Target, a glutaredoxin from Carboxydocella: MDKKFKITVYSKENCCLCDKAKAIIDRVKRYWELEVEEVDITMDPQLFELYKEKIPVVAIDGEPIFFGKISELWLKRELARRGE

Starting binder, a 126-residue nanobody (VHH): QVQLQESGGGLVQAGGSLRLSCAASGGTSSFSVMAWFRQAPGKAREFAAGINWAGGTTDYEDSVKGRFTISRDNAKNTMYLQMNSLKPEDTAVYYCAAGPPNYLRLGRRPDYYDYWGKGTQVTVSS

Predicted complex (target, then binder):
């Protein structure tokens, strides 16, 4: 069953870990249909206060699942669990 | 190198309260999911409560819901379990557990947790 997921990456400019997370998500697109959006936390004071020391934060269908250094293996595992 | 150290266990009368602590060390800023498991004599280790840091999400096994409260002090990198209205069936060794780095989703199965403390005994007398 092919499930489409919405991936939200909470990030900011000049963020090396954020760039790495986006690259991992791009690789994972080969296996799942992903709708990816990037949200710059510096544009929203509430998001900035919440995530300023945790970025990147990766949410799947609105639920924050990963932060900081993102594992491709764990991302694939989480998407697989949600598709079943 | 990651170490989890439980404290706060002991002997308490039924109806009493205890507060367990789990201090995490060794590169623990990446731990976002932590949980308490417990193992009663002759039984399998079972999930009691879990918490993720970033979402504020908690989960409780049904038999402890309403009596136990899990919390976390991120500045001290310490997780707590407040246990109220204790019953003799709460008697067990309580284990602190931490999930993979940077993963926020809670799970109830022991194999979702990579790091474990040595356990602290909680004994509830009648």

The site on the target spans helical residues (Leu50, Tyr51, Trp74, Arg77, Glu78, Arg81 and Arg82), strand residues (Val57 and Glu63 through Phe67) and the loop residues Lys54 and Lys69. Numbering is sequential along each chain and follows no antibody scheme. All structures are modeled, and the effects on binding are estimates that no experiment has tested. The starting nanobody, which has no reliable modeled position on the target, is the first running best. Each change is made to the binder in the running best.

Gly55→Phe, in CDR2, greatly improves predicted binding. With glycine here the complex has no well-defined arrangement, whereas with phenylalanine the binder settles and the new ring rests against the target's Tyr51 and Pro64. Aromatic rings pair well with both tyrosine and proline, so the side chain probably supplies a nonpolar anchor that glycine cannot. This design becomes the running best.

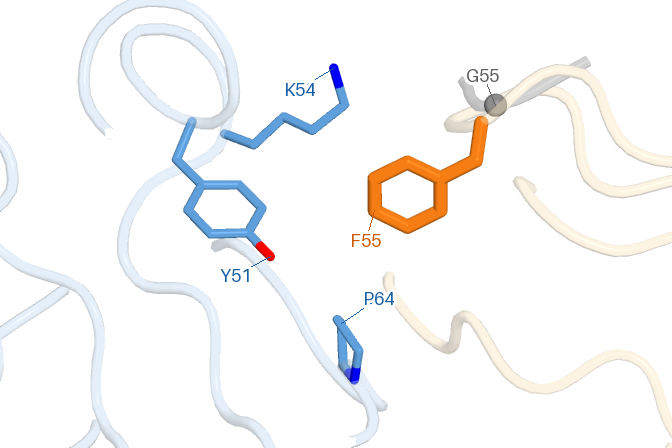
Gly55→Phe near the target's Tyr51, Lys54 and Pro64, with the old binder laid onto the new pose; close-ups show the old residue in gray, the new one in orange and target residues in blue. Only one of the repeated predictions is pictured each time, with dashes for its possible hydrogen bonds; the discussion ignores those that don't recur across predictions.

Consider Arg105→Lys, in CDR3. Relative to the running best, the predicted affinity is neither appreciably raised nor lowered. Like arginine, lysine lies against the target's Ile65, forms a salt bridge with Glu78 and sits near the similarly charged Arg82. One long, positive side chain appears to stand in for the other, and Arg105 stays.

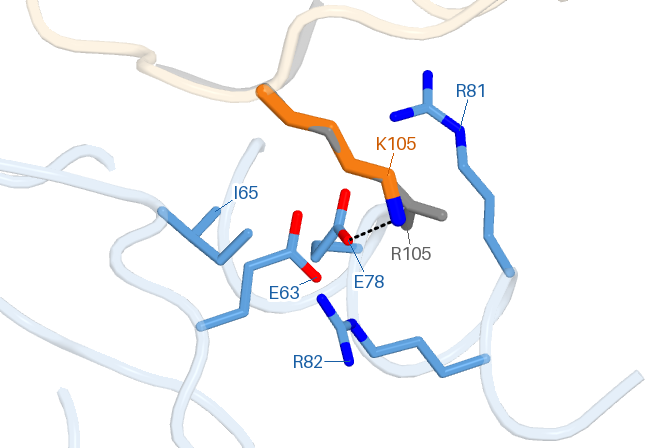
Arg105→Lys among the target's Glu63, Ile65, Glu78, Arg81 and Arg82.

The Ser32→Ile mutant, altered in CDR1, should bind the target less avidly than the running best. Serine only grazes the target's Phe67. Isoleucine makes fuller contact with it, but the binder's Phe55 loses its contact with the target's Tyr51. The branched side chain may gain local packing at the expense of the CDR2 anchor. The change is dropped.

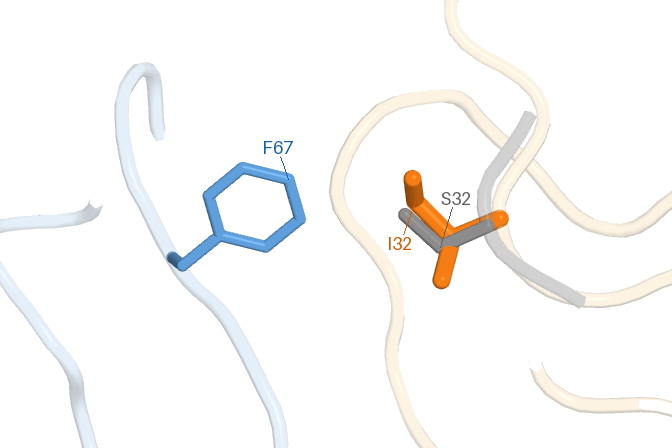
Ser32→Ile beside the target's Phe67.

Arg105→Asn has essentially no effect on predicted binding. Asparagine keeps the contact with the target's Ile65 and replaces the salt bridge to Glu78 with a hydrogen bond. The positive charge near the target's Arg82 is gone, and the binder's Arg109 no longer sits close to the target's Arg81. Weaker attraction and weaker repulsion may cancel, which suggests that charge is optional at this position. The running best stands.

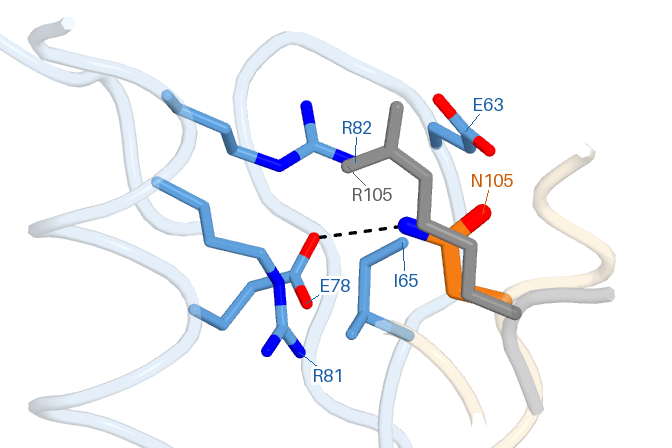
Arg105→Asn with the target's Glu63, Ile65, Glu78, Arg81 and Arg82.

Consider Asn102→Trp, in CDR3. The computed affinity is lower than that of the running best. Asparagine rests on the target's Phe67 and hydrogen-bonds to its backbone through both side chain and main chain. Tryptophan keeps the main-chain bond but gives up the other contacts, spreading instead over the target's Phe66, Lys69, Ser71 and Trp74. The binder's Phe55 again parts from the target's Tyr51, so the bulky indole may be displacing the binder. Asn102 is retained.

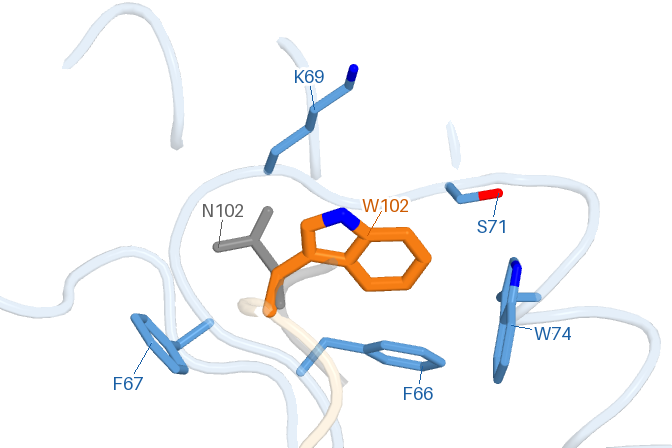
Asn102→Trp with the target's Phe66, Phe67, Lys69, Ser71 and Trp74.

The Ser32→Asn mutant should bind the target more avidly than the running best. Like isoleucine, asparagine turns a glancing contact with the target's Phe67 into a full one, but here the binder's Ala54 also comes to rest on the target's Lys54 and Phe67, and its backbone hydrogen-bonds to Lys54. In CDR3, Asn102 loses its side-chain bond to the target's Phe67, Tyr103 leaves the target's Trp74, and Arg109 moves away from the target's Arg81. The flat, polar amide seems to allow a closer approach by CDR2 that outweighs the lost contacts. This design is the new running best.

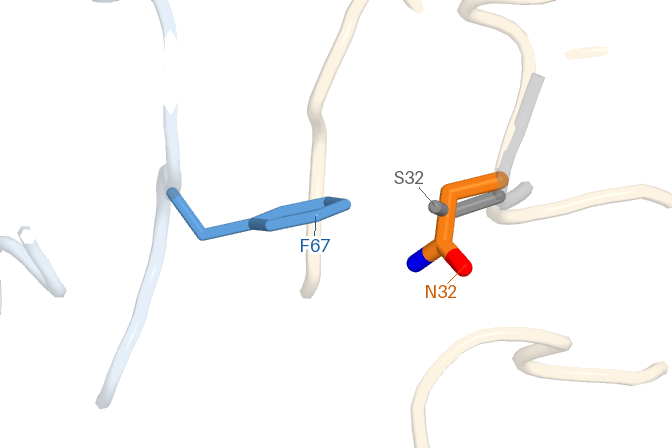
Ser32→Asn beside the target's Phe67.

Tyr115→Trp, in CDR3, leaves predicted binding about the same. Tyrosine only brushes the target's Trp74, and the larger ring lies more fully against it. The added contact brings no evident benefit, perhaps because the position is peripheral. Tyr115 stays.

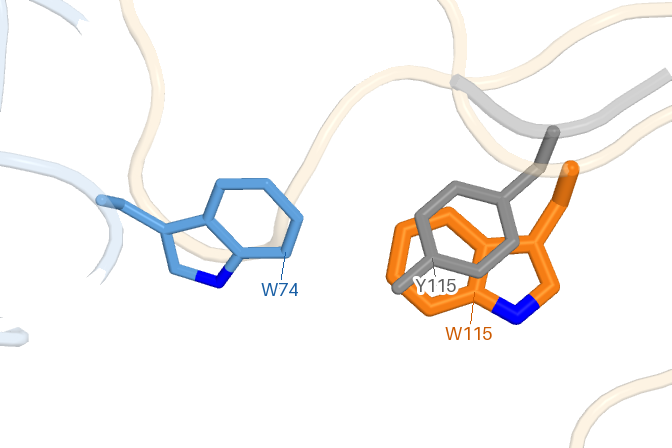
Tyr115→Trp beside the target's Trp74.

Consider Asn102→Ser. Relative to the running best, the predicted affinity is sharply lowered. Asparagine provides packing and a main-chain hydrogen bond at the target's Phe67, and with serine the binder can no longer be placed reliably. Serine could in principle make the same main-chain bond, so it may be too small to cover Phe67 or to support the loop's shape. The change is discarded.

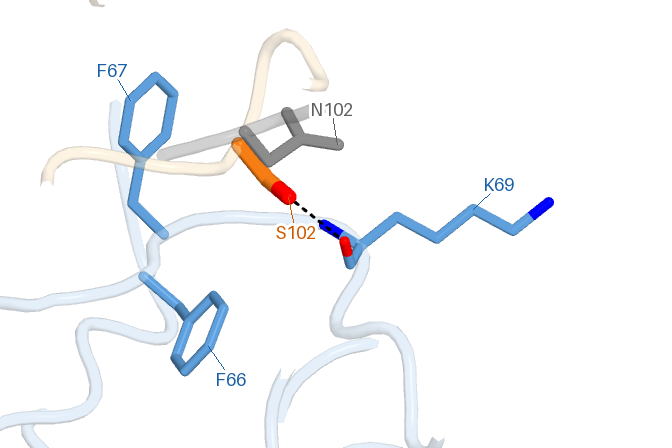
Asn102→Ser near the target's Phe66, Phe67 and Lys69.

The Asp114→Leu mutant, altered in CDR3, should bind far less avidly than the running best. Aspartate lies against the target's Trp74 and forms a salt bridge with Arg77, while leucine makes no consistent contact. The binder's Ala54 also loses its hold on the target's Lys54 and Phe67. Asn102 regains its side-chain bond and Tyr103 picks up the target's Trp74 and Arg81, but these do not compensate. The charge pair probably helps set the orientation of the whole binder, and Asp114 is kept.

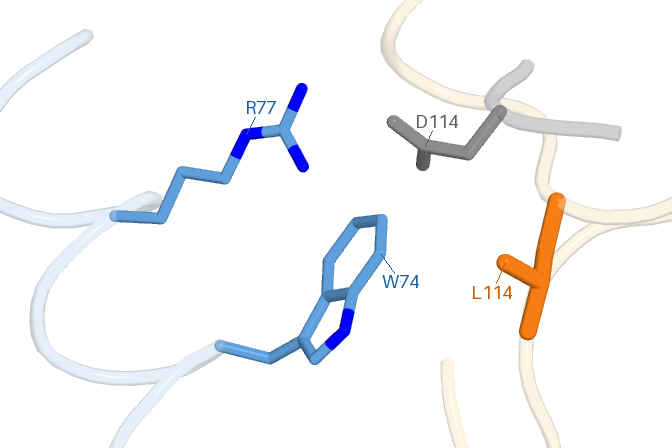
Asp114→Leu with the target's Trp74 and Arg77.

Phe55→Trp, Tyr103→Lys, Asp111→Gln and Tyr115→Phe together greatly weaken predicted binding, leaving no dependable pose. In the running best, Phe55 covers the target's Leu50, Tyr51 and Lys54, while Tyr103 lies on Ile65 and Phe66 and hydrogen-bonds to Glu78. Asp111 and Tyr115 only skim the target's Arg81 and Trp74, respectively. The changes at 55 and 103 disturb more of the interface and are the likelier causes, but none is isolated. All four are dropped.

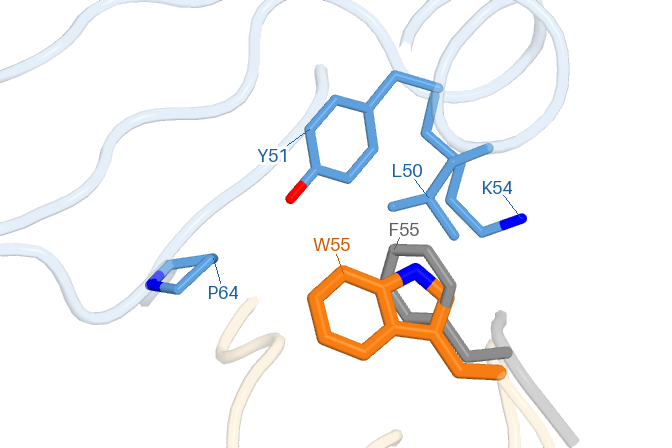
Phe55→Trp with the target's Leu50, Tyr51, Lys54 and Pro64.

Consider Ser30→Gly in CDR1 with Arg105→Lys, Gly107→Ser and Asp111→Ser in CDR3. Relative to the running best, the predicted affinity is raised. Positions 30 and 107 make no consistent target contact before or after, and position 111 still only skims the target's Arg81. In this background Arg105 forms salt bridges with the target's Glu63 and Glu78. Lysine keeps the one to Glu63, along with the contact with Ile65 and the proximity to Arg82. The binder's Tyr112 newly leans on the target's Arg81. These contacts do not clearly explain the gain, and since Arg105→Lys alone was neutral in an earlier background, no single change can be credited. All four enter the running best.

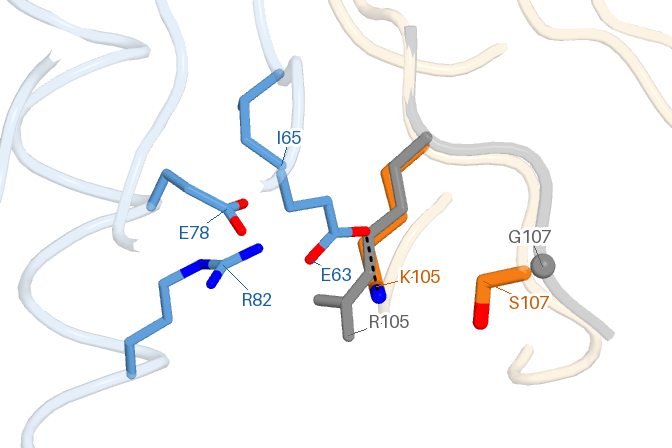
Arg105→Lys and Gly107→Ser with the target's Glu63, Ile65, Glu78 and Arg82.

The Asn102→His mutant should bind the target much as the running best does. Histidine preserves the main-chain bond and packing at the target's Phe67 and also reaches Lys69. Set beside the serine and tryptophan designs, this suggests that the position suits a planar, polar side chain of intermediate size. With no clear gain, Asn102 remains.

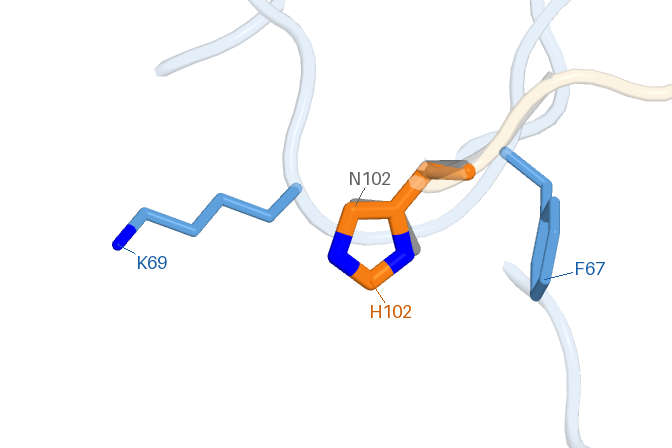
Asn102→His with the target's Phe67 and Lys69.

Asn32→Leu, Ala54→Leu, Pro101→Met and Leu104→Thr together severely weaken predicted binding. Leu32 loses the contact with the target's Phe67, and Met101 loses the one with Trp74. The binder's Leu54 still touches the target's Lys54 and Phe67 but lacks the backbone hydrogen bond, and Phe55 slips off Lys54. Leu104 had covered the target strand from Pro64 to Phe67. Threonine keeps the main-chain bond to Ile65 and adds bonds to the Pro64 and Ile65 backbone, but packs only on Ile65 and Phe67. The binder's Lys105 switches from the target's Glu63 to Glu78, and Asn102 recovers its side-chain bond. The new polar contacts seem not to repay the lost packing, though the cost cannot be assigned to one change. None is carried forward.

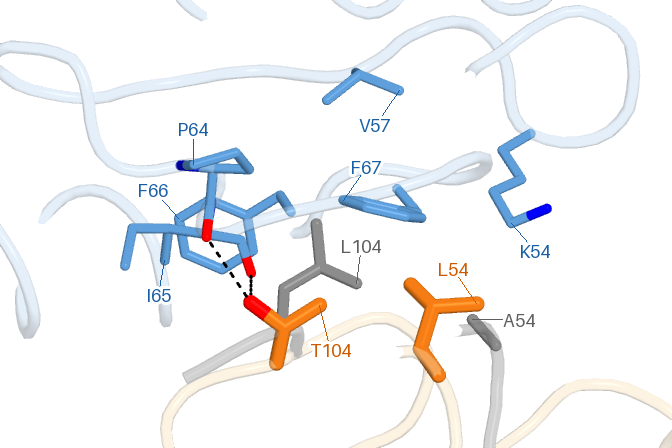
Leu104→Thr and Ala54→Leu with the target's Lys54, Val57, Pro64, Ile65, Phe66 and Phe67.

Consider Pro100→Ser, in CDR3. The computed affinity falls far below that of the running best. Both residues touch the target's Trp74, so the local contact explains little. Farther away, the binder's Ala54 loses its backbone bond to the target's Lys54 and its contact with Phe67, and Phe55 leaves Lys54, while Asn102 regains its side-chain bond. Proline restricts the backbone and may hold CDR3 in a shape that lets CDR2 engage at the same time. Pro100 is retained.

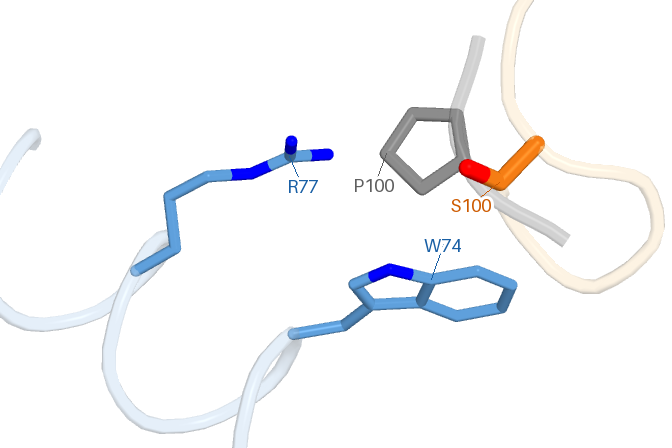
Pro100→Ser with the target's Trp74 and Arg77.

The Lys105→Gly mutant should bind far less avidly than the running best. Lysine pairs with the target's Glu63 and rests on Ile65, whereas glycine leaves the binder without a settled position. Because neutral asparagine was tolerated earlier, lost charge is unlikely to be the whole reason. Arginine, lysine and asparagine all cover Ile65 and offer a polar group to a nearby glutamate. Glycine does neither and may also loosen the loop. Lys105 stays.

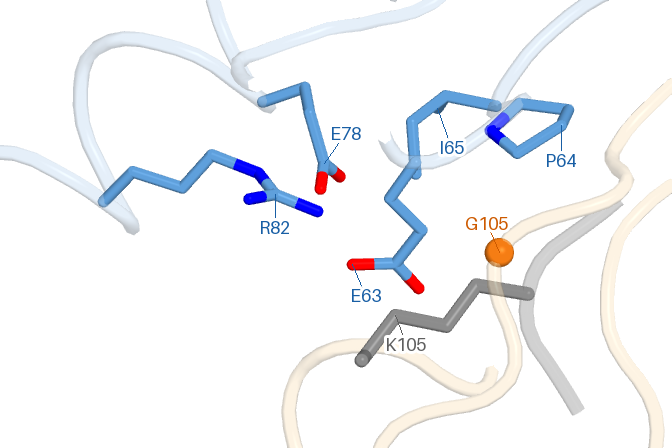
Lys105→Gly with the target's Glu63, Pro64, Ile65, Glu78 and Arg82.

Phe55→Ile, Tyr103→Leu, Leu104→Trp and Tyr112→Asp together greatly weaken predicted binding, and no reliable pose remains. The changes remove the ring lying on the target's Leu50, Tyr51 and Lys54, the hydroxyl bonded to Glu78 and Arg81, and the ring leaning on Arg81. They also place a much larger side chain where Leu104 fits along the target strand. Any of these could contribute, and the set is discarded.

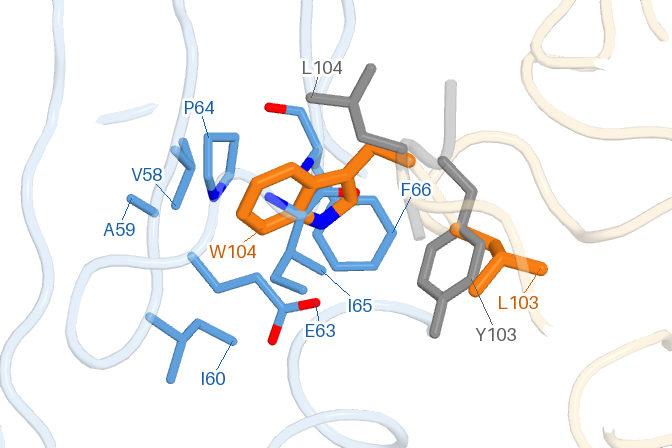
Leu104→Trp and Tyr103→Leu with the target's Val58, Ala59, Ile60, Glu63, Pro64, Ile65 and Phe66, the variant laid onto the earlier design's pose.

The best design overall carries Ser30→Gly, Ser32→Asn, Gly55→Phe, Arg105→Lys, Gly107→Ser and Asp111→Ser. It is predicted to bind far better than the starting nanobody, and its interface is modeled with confidence.

Final sequence: QVQLQESGGGLVQAGGSLRLSCAASGGTSGFNVMAWFRQAPGKAREFAAGINWAFGTTDYEDSVKGRFTISRDNAKNTMYLQMNSLKPEDTAVYYCAAGPPNYLKLSRRPSYYDYWGKGTQVTVSS

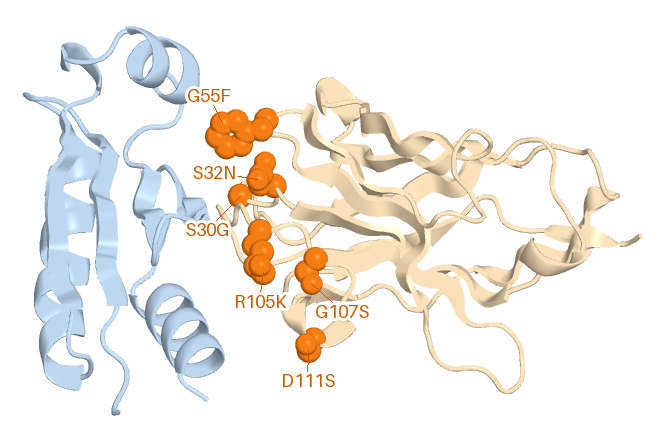
The whole final complex, with the target in pale blue, the binder in pale orange and the side chains that differ from the start as orange spheres.

For this target, the predictions favor a binder whose CDR3 runs along the Pro64–Phe67 strand and makes main-chain hydrogen bonds from positions 102 and 104. Position 102 suits asparagine or histidine, and position 105 needs a side chain that covers the target's Ile65 and reaches a glutamate, whether charged or not. Tyr103 and Leu104 supply much of the packing on the strand, although they were changed only in combination. On one flank, the models favor phenylalanine at 55 against the target's Leu50, Tyr51 and Lys54, and asparagine at 32 against Phe67, with the binder's Ala54 close to both Lys54 and Phe67. On the other, they favor proline at 100 beside the target's Trp74 and an acidic residue at 114 paired with Arg77, while Pro101 and Tyr112 add contacts with Trp74 and Arg81.

The predictions argue against serine or tryptophan at 102, glycine at 55 or 105, isoleucine at 32, serine at 100 and leucine at 114. They also give little reward for added bulk alone, since extra local contact tends to be neutral, or costly when CDR2 loses part of its hold on the target.